The target is the YfcL protein: MTFSTVLNKFASSLPGTDTYVKLRQSMQTLIQEDPNNASVYFLVFGFARTYVMLYEDQEVSPQFAEDNQKLMLSYLHILDEALQKGDAASLYHALNRVVNEYENSKKVF

The starting binder is a nanobody (VHH): EVQLVESGGGLVQPGRSLTLSCAASGFTLTGGLVGWYRQAPGKQRELVAAIFGGQEVYADSVKGRFTISRDNAKNSIYLQMNSLRPEDTALYYCARSKEISFNSIQKYWGQGTQVTVSS

Predicted structure:
Amino acid sequence: MTFSTVLNKFASSLPGTDTYVKLRQSMQTLIQEDPNNASVYFLVFGFARTYVMLYEDQEVSPQFAEDNQKLMLSYLHILDEALQKGDAASLYHALNRVVNEYENSKKVF
Amino acid sequence: EVQLVESGGGLVQPGRSLTLSCAASGFTLTGGLVGWYRQAPGKQRELVAAIFGGQEVYADSVKGRFTISRDNAKNSIYLQMNSLRPEDTALYYCARSKEISFNSIQKYWGQGTQVTVSS
């Protein structure tokens, strides 16, 4: 299991809580399998966990679900690119970029 | 053991304000995700507002009109509802989500308090 394979699976899945449950589970596995990149996986784990806590057992509009999936995908792509480069500076900048964009998004997920 | 008790609902005219309260017992509200949900007749339950850590979440339909807050000393959360509209008419529930493992989340619900907005 790699971050890239999890990203691709998320991107091809229907927008909805089940997809975020699977994302959360995959990040938990990656923390255990690749602890040197745990901060990346834990950031994504936290986003997925919050989405599930907020929206499970609810229906949301198709537009809301689609917009949230697009936003999450934008974060996953930023982090995946840095993981593929593999250097500490790229990871540092990618983590901070995602956190800053999340804080400015007016979304909580 | 775990209880969430809502209060403060009622009948109000459009444009007026109401404050809902939710008192928790059997657990501490700190460190959890707590929030307000609502269900109008014939509709699905929807998120209204929630607190998780230092962040607040609002449904788009209530942004700028509703404010969620927490009083840790009273183990309570509140929903200040301003500029009420007829479409805000619903049964309002307090809810708390508890993580019981990384893969498992349990949600607790109150009994609800009715808010009716009509002239």
């Amino acid at each position: 299991m790699t971050f890239s394979t999890v990203l691709n699976k998320f991107a091809s899945s229907l927008p909805g809580t089940d997809t975020y449950v699977k994302l959360r589970q995959s990040m938990q596995t990656l923390i255990q399998e690749d602890p040197n990149n745990a901060s990346v996986y834990f950031l994504v784990f936290g986003f997925a966990r919050t989405y599930v806590m907020l929206y499970e057992d609810q229906e949301v509009s198709p537009q809301f679900a689609e917009d949230n999936q697009k936003l999450m995908l934008s974060y996953l792509h930023i982090l995946d690119e840095a993981l593929q480069k593999g250097d500490a500076a790229s990871l540092y900048h990618a983590l901070n970029r995602v956190v800053n964009e999340y804080e400015n998004s007016k979304k909580v997920f | 053991e775990v209880q969430l008790v809502e209060s403060g609902g009622g009948l109000v005219q459009p444009g007026r304000s109401l404050t809902l309260s939710c008192a928790a017992s059997g657990f501490t509200l700190t460190g959890g995700l707590v929030g307000w949900y609502r269900q109008a007749p014939g509709k699905q339950r929807e998120l209204v507002a929630a607190i998780f850590g230092g962040q607040e979440v609002y449904a788009d339909s209530v942004k700028g009109r509703f404010t969620i807050s927490r009083d840790n000393a009273k183990n309570s959360i509140y929903l200040q509802m301003n500029s009420l509209r007829p479409e805000d008419t619903a049964l309002y529930y307090c809810a708390r989500s508890k993580e019981i493992s990384f893969n498992s989340i349990q949600k607790y619900w109150g009994q609800g308090t009715q808010v009716t907005v009509s002239s």

The site on YfcL includes a helical stretch carrying R49, T50, M53, L54 and Y55, followed by an acidic loop from E56 to E59. The target's R24, Q28 and Y102, also helical, and its loop from K106 to F109 contribute further surface. Residues are numbered sequentially along each chain, not by an antibody scheme.

All structures are computed, and each change in binding reflects how a structure prediction rates the variant's interface, with nothing measured. Each candidate is made from, and compared with, the incumbent, the best design so far.

## Candidate 1: F102D

F102D exchanges an aromatic ring in CDR3 for a short acid. The starting binder has no reliable pose, so the contacts of F102 are unknown. Predicted binding stays put. The variant cannot be placed with confidence either, and the start remains the incumbent.

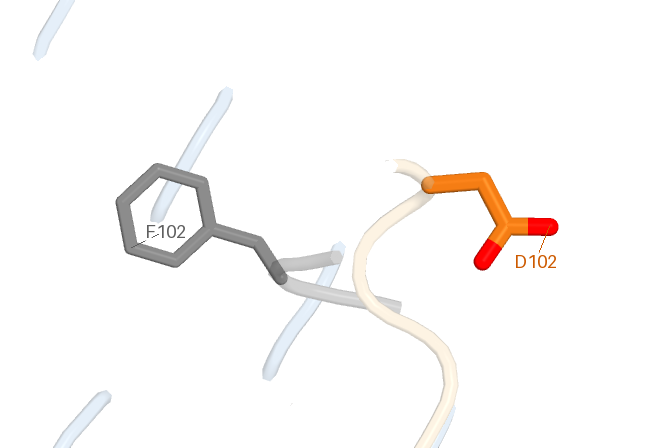
F102D, with the old binder laid onto the new pose, shows the old side chain in gray and the new in orange; target residues, blue in close-ups, are too distant to be drawn here. The close-ups each come from a single predicted structure, whose polar contacts are dashed; some don't hold up in repeat predictions, and the text doesn't count them.

## Candidate 2: F102V

F102V replaces the same unplaced ring with a small, branched hydrophobic group. The prediction for this mutation is no appreciable change in binding. The pose remains uncertain, and valine is not kept.

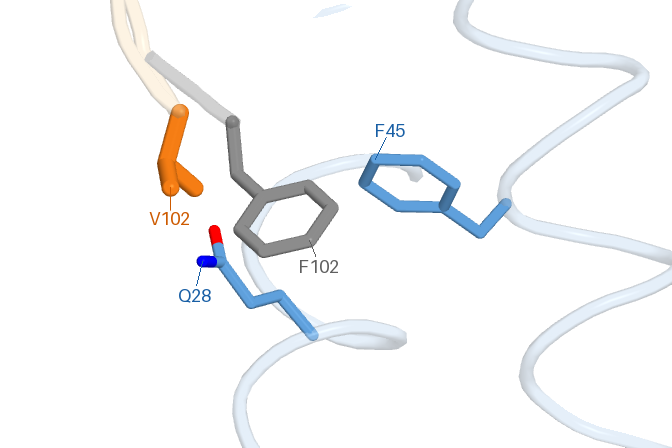
F102V is shown with target residues Q28 and F45.

## Candidate 3: S97A

S97A removes the hydroxyl from a CDR3 serine with no assignable partners. In complex with the target, the variant is modelled as affinity-neutral. It still lacks a dependable pose, and the incumbent stands.

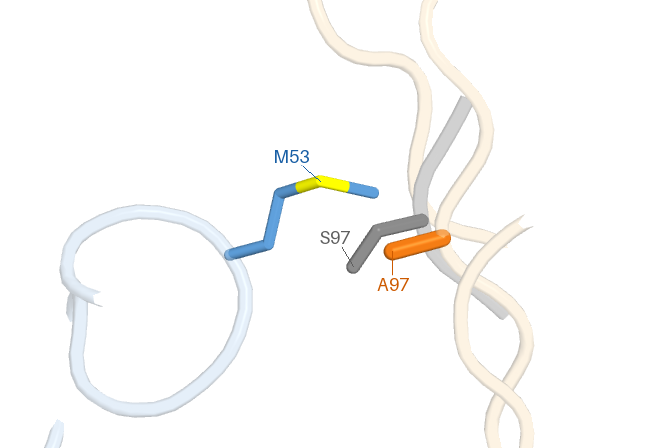
S97A is shown with target residue M53.

## Candidate 4: E99Y

E99Y puts an aromatic side chain in place of a CDR3 glutamate whose contacts are unresolved. Against the incumbent, it is predicted to tie on binding. The tyrosine lies against the target's R49 and M53, but this contact brings no clear advantage, and the mutation is dropped.

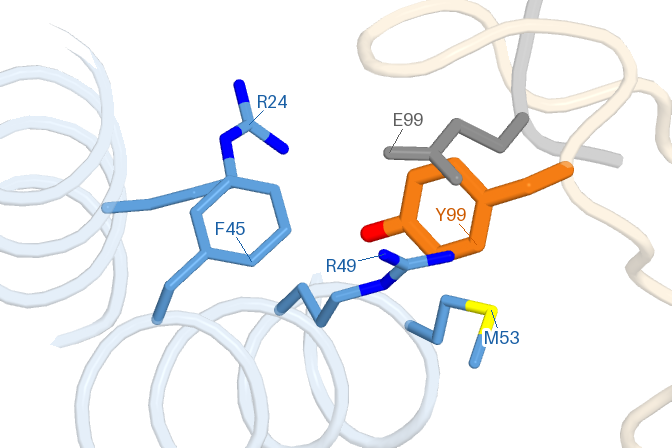
E99Y is shown with target residues R24, F45, R49 and M53.

## Candidate 5: S104H

S104H gives an imidazole ring to another CDR3 position with no known contacts. It leaves computed affinity about where it was. With no trustworthy pose to interpret, the result has no structural explanation, and serine stays.

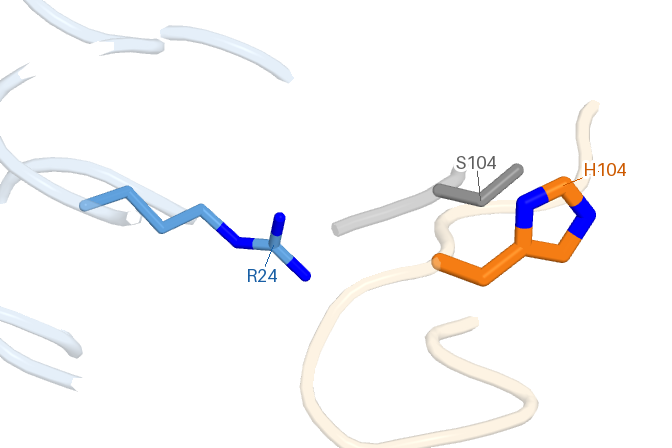
S104H is shown with target residue R24.

## Candidate 6: S97K

S97K returns to the unplaced serine at binder position 97 with a long, positively charged side chain. Predicted binding goes up. The lysine forms a salt bridge with the target's D57, packs against its M53 and donates a hydrogen bond to the M53 backbone. Because alanine makes no difference here, the benefit probably comes from lysine's reach and charge, which suit the junction of helix and acidic loop. This candidate becomes the incumbent.

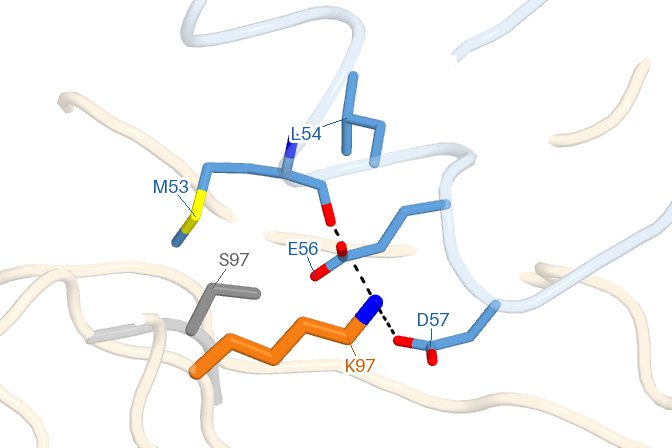
S97K is shown with target residues M53, L54, E56 and D57.

## Candidate 7: L33I

In CDR1, L33 rests on the target's M53 and L54. L33I keeps its volume but moves the branch closer to the backbone. The predicted result is a loss of binding. Isoleucine touches the same two residues, yet three contacts disappear elsewhere: binder L47 with target Y55, binder F52 with target M53, and binder V57 with target L54. Even a conservative change of shape can apparently unseat neighbouring side chains. Leucine is retained.

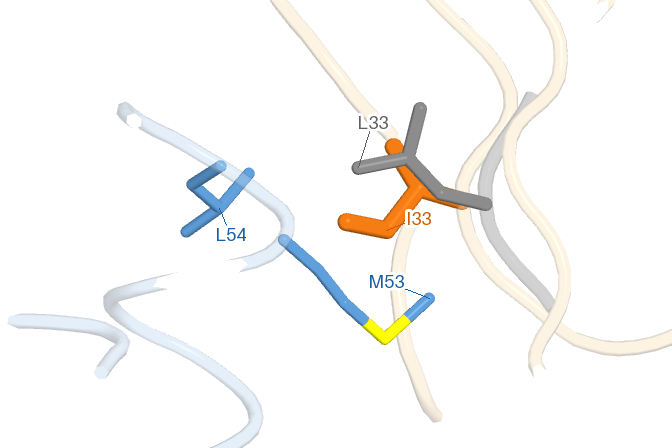
L33I is shown with target residues M53 and L54.

## Candidate 8: F52V and F102D

Two binder phenylalanines change together. F52, in CDR2, packs against the target's R49, T50 and M53, while F102 contacts target Q28 and makes a backbone hydrogen bond to target R24. The F52V and F102D pair is modelled as affinity-enhancing.

The valine touches only T50, and the aspartate merely grazes Q28, so added contact at these positions does not explain the gain. Removing bulk may let the binder settle better, but this comparison cannot divide the credit. Both mutations pass into the new incumbent.

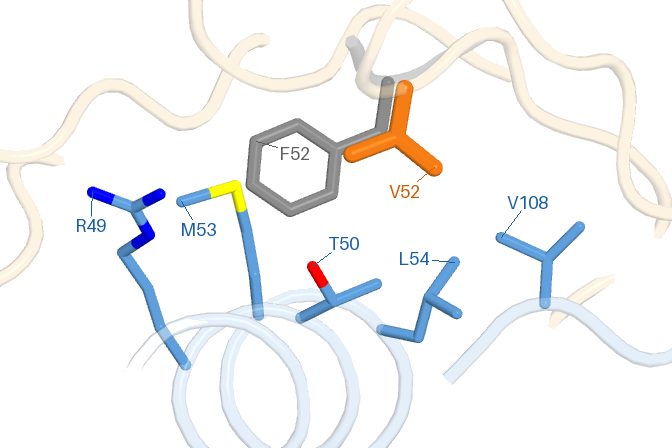
F52V is shown with target residues R49, T50, M53, L54 and V108.

## Candidate 9: G32A and A50R

G32A in CDR1 and A50R in CDR2 enlarge two small residues that just brush the target's M53 and L54, respectively. Against the incumbent, the pair is expected to lose heavily on binding. No reliable pose survives. A long, charged arginine could crowd the hydrophobic surface around L54, although the loss of glycine may also matter. Neither mutation is kept.

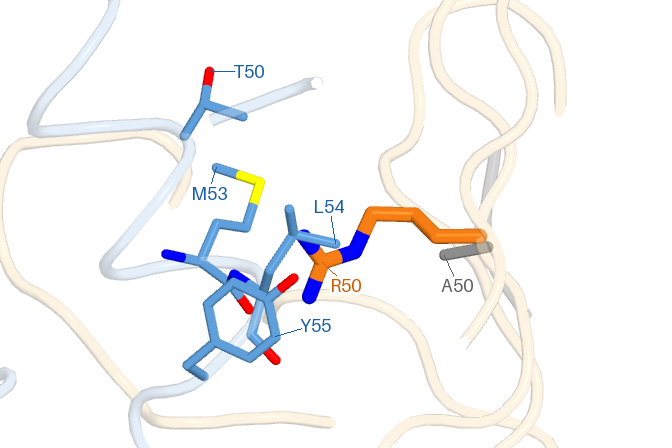
A50R is shown with target residues T50, M53, L54 and Y55, with the variant laid onto the earlier design's pose.

## Candidate 10: G32I and Q55I

G32I replaces the glycine that skims target M53, and Q55I replaces a CDR2 glutamine that leans on target V108. Together they sharply lower predicted affinity. The binder can no longer be placed with confidence. Isoleucine's branching may fit poorly at either position, but the two effects cannot be separated, and the incumbent stands.

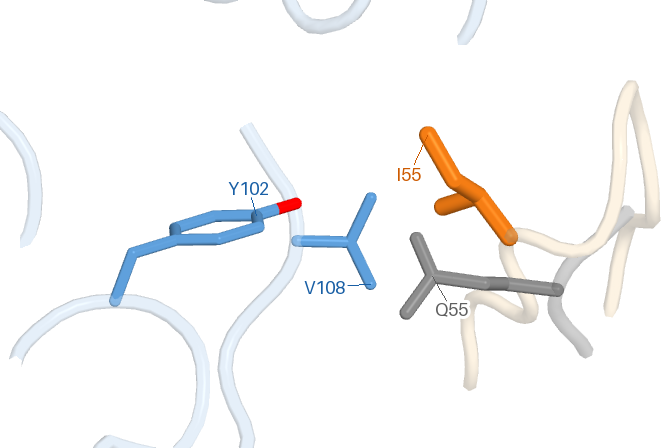
Q55I is shown with target residues Y102 and V108.

## Candidate 11: I105V

I105V trims one carbon from a CDR3 residue in glancing contact with the target's R24, V52, M53 and E56. Modelled binding holds roughly steady. Valine has no consistent contact with the target, which suggests that those light touches contribute little in this design. Isoleucine stays.

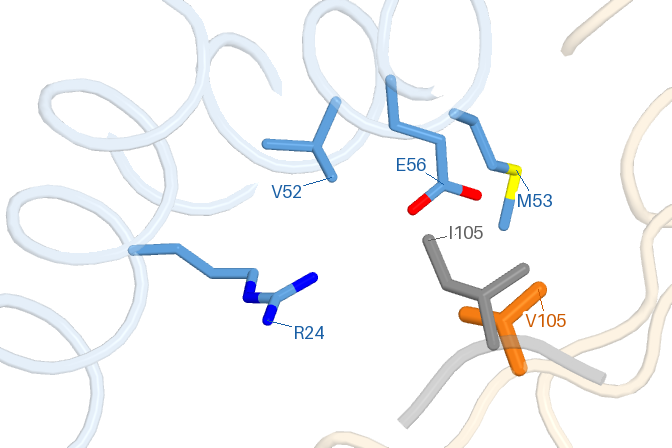
I105V is shown with target residues R24, V52, M53 and E56.

## Candidate 12: V57I

V57I adds one carbon to a CDR2 residue that sits against the target's L54 and V108. The prediction is a gain in binding. Isoleucine keeps both partners and also reaches target K107. Elsewhere, binder K63 gains a hydrogen bond to the backbone of target K106, while binder Q55 loses its packing with V108. The larger hydrophobic group plausibly fills the space between the target's helix and this loop more completely. V57I is carried forward.

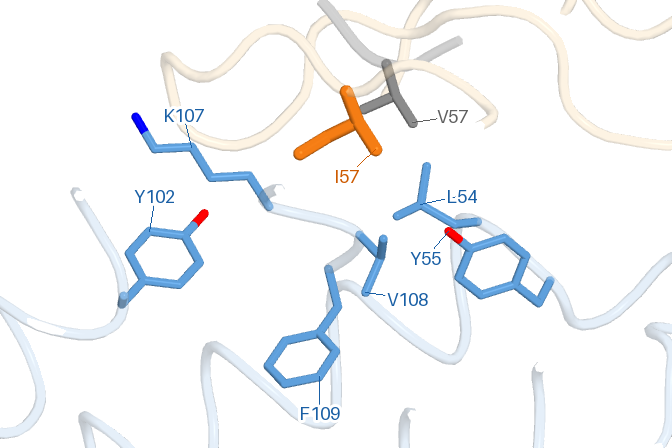
V57I is shown with target residues L54, Y55, Y102, K107, V108 and F109.

## Candidate 13: G53F

G53F places an aromatic ring on a CDR2 glycine that has no lasting target contact. The variant is computed to enhance affinity. The ring covers the target's R49, T50 and M53, the patch once contacted by binder F52, and burying this surface is a likely source of the gain.

The surrounding interface also shifts. Binder V52 picks up M53, and salt bridges form from binder D60 to target K106 and from binder K97 to target E56. In exchange, binder Y37 loses its hydrogen bond to the M53 backbone, and binder E99 loses its salt bridge with target R24 and its packing against R49. This candidate takes over as incumbent.

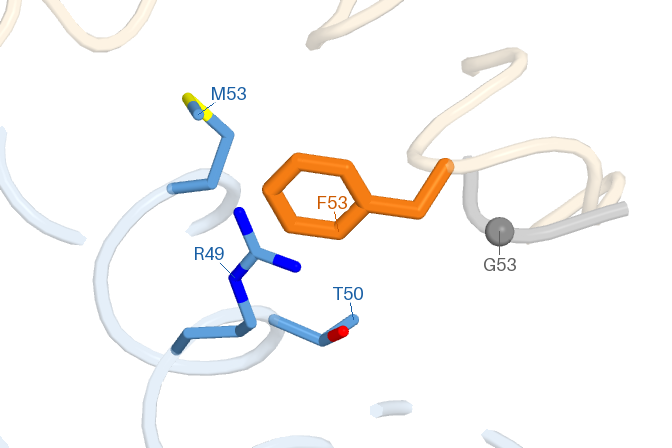
G53F is shown with target residues R49, T50 and M53.

## Candidate 14: G32N

G32N introduces a small amide where the CDR1 glycine lightly touches target M53. It is predicted to bind about as well as the incumbent. Asparagine packs against M53, but the salt bridge between binder E99 and target R49 is lost, and the two effects may cancel. Glycine is retained, though it appears not to be essential in this design.

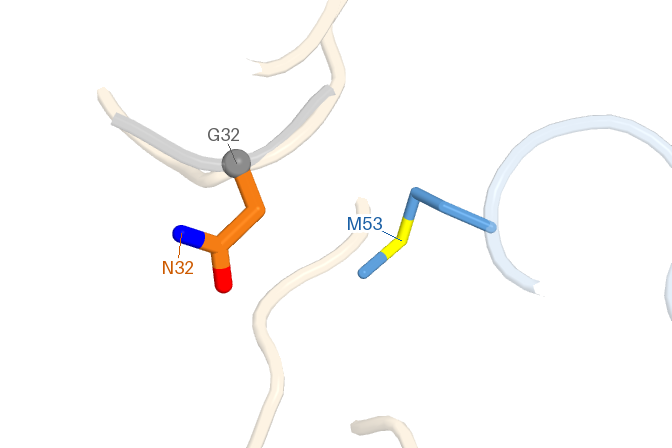
G32N is shown with target residue M53.

## Candidate 15: V52F

V52F restores the original ring where the binder's valine now contacts the target's T50, M53 and L54. The mutation lowers predicted affinity. Phenylalanine keeps T50 and M53 but misses L54, and its neighbour, binder F53, loses both T50 and M53. New packing between binder E99 and target R49 evidently does not compensate. The adjacent rings seem to compete for one patch, so valine stays.

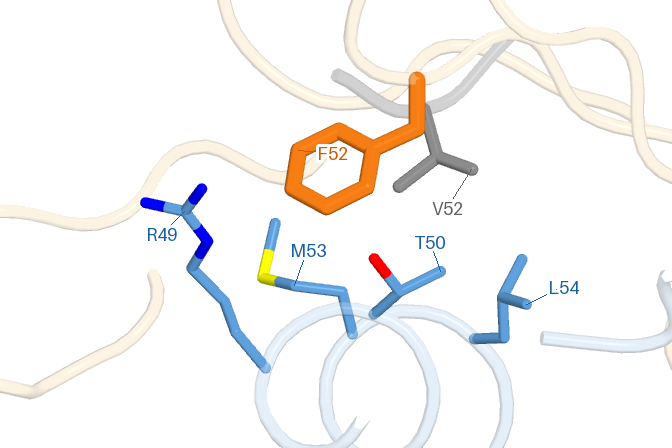
V52F is shown with target residues R49, T50, M53 and L54.

## Candidate 16: N103S

N103S shortens a polar CDR3 residue that only grazes the target's R24 and Q28. Predicted binding hardly moves. Serine retains a faint contact with R24, consistent with a peripheral position, and the incumbent is unchanged.

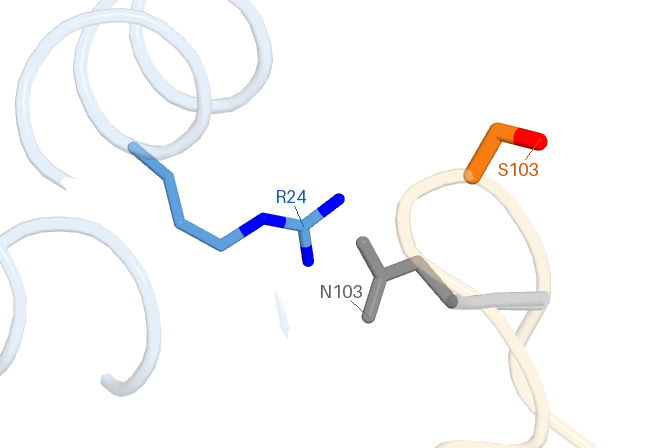
N103S is shown with target residue R24, with the old binder laid onto the new pose.

## Candidate 17: I57D

I57D substitutes an acid for the binder isoleucine lying against the target's L54 and V108. The prediction is a large loss of binding. Aspartate still touches both and adds a hydrogen bond to target Y55, while binder Q55 regains V108. However, binder D60 and K63 both lose their bonds to target K106. Stripping water from a carboxylate between hydrophobic side chains probably costs more than one hydrogen bond repays. The mutation is rejected.

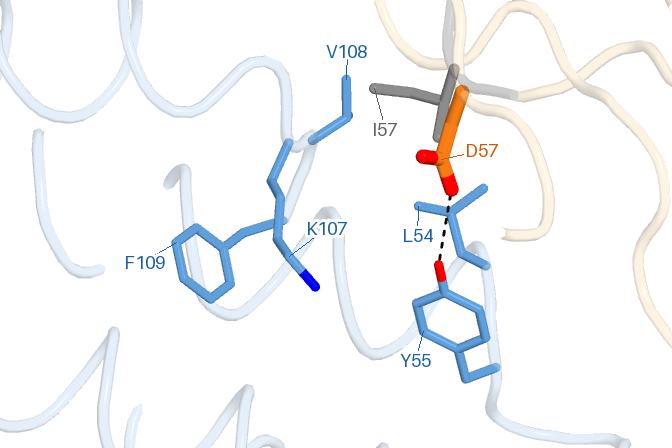
I57D is shown with target residues L54, Y55, K107, V108 and F109.

## What the predictions favor

The best design is candidate 13, which carries F52V, G53F, V57I, S97K and F102D. It has a confidently modelled interface and is predicted to bind far better than the start.

Its sequence is: EVQLVESGGGLVQPGRSLTLSCAASGFTLTGGLVGWYRQAPGKQRELVAAIVFGQEIYADSVKGRFTISRDNAKNSIYLQMNSLRPEDTALYYCARKKEISDNSIQKYWGQGTQVTVSS

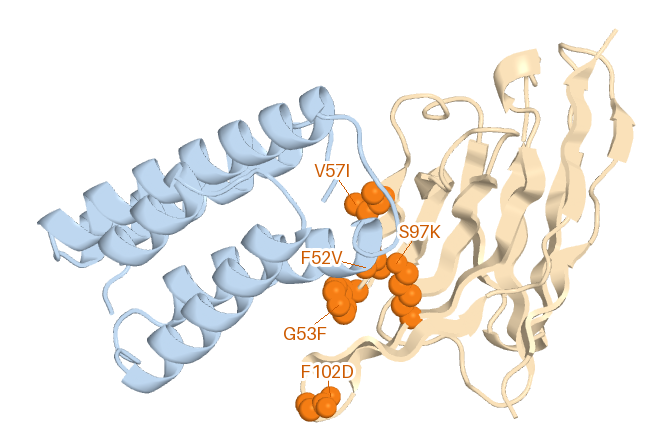
The final complex is shown with the target in pale blue, the binder in pale orange and the side chains that differ from the start as orange spheres.

The predictions favor a binder that surrounds the target's M53 and L54 with well-fitted hydrophobic side chains. On the binder, that means leucine at 33, a compact valine at 52 beside an aromatic ring at 53, and isoleucine at 57 spanning target L54 and V108. The framework supports this core through Y37 and L47.

Around the core, they favor complementary charge. Lysine at binder position 97, joined by binder K107, pairs with the target's E56 and D57, while binder D60 and E99 meet target K106 and R49, respectively. The single mutations tried at binder positions 102 to 105 matter little.

The changes to avoid in the binder are an acid at 57, isoleucine at 33 and neighbouring phenylalanines at 52 and 53. The predictions also strongly disfavor G32A with A50R and G32I with Q55I, though neither penalty can be assigned to one mutation.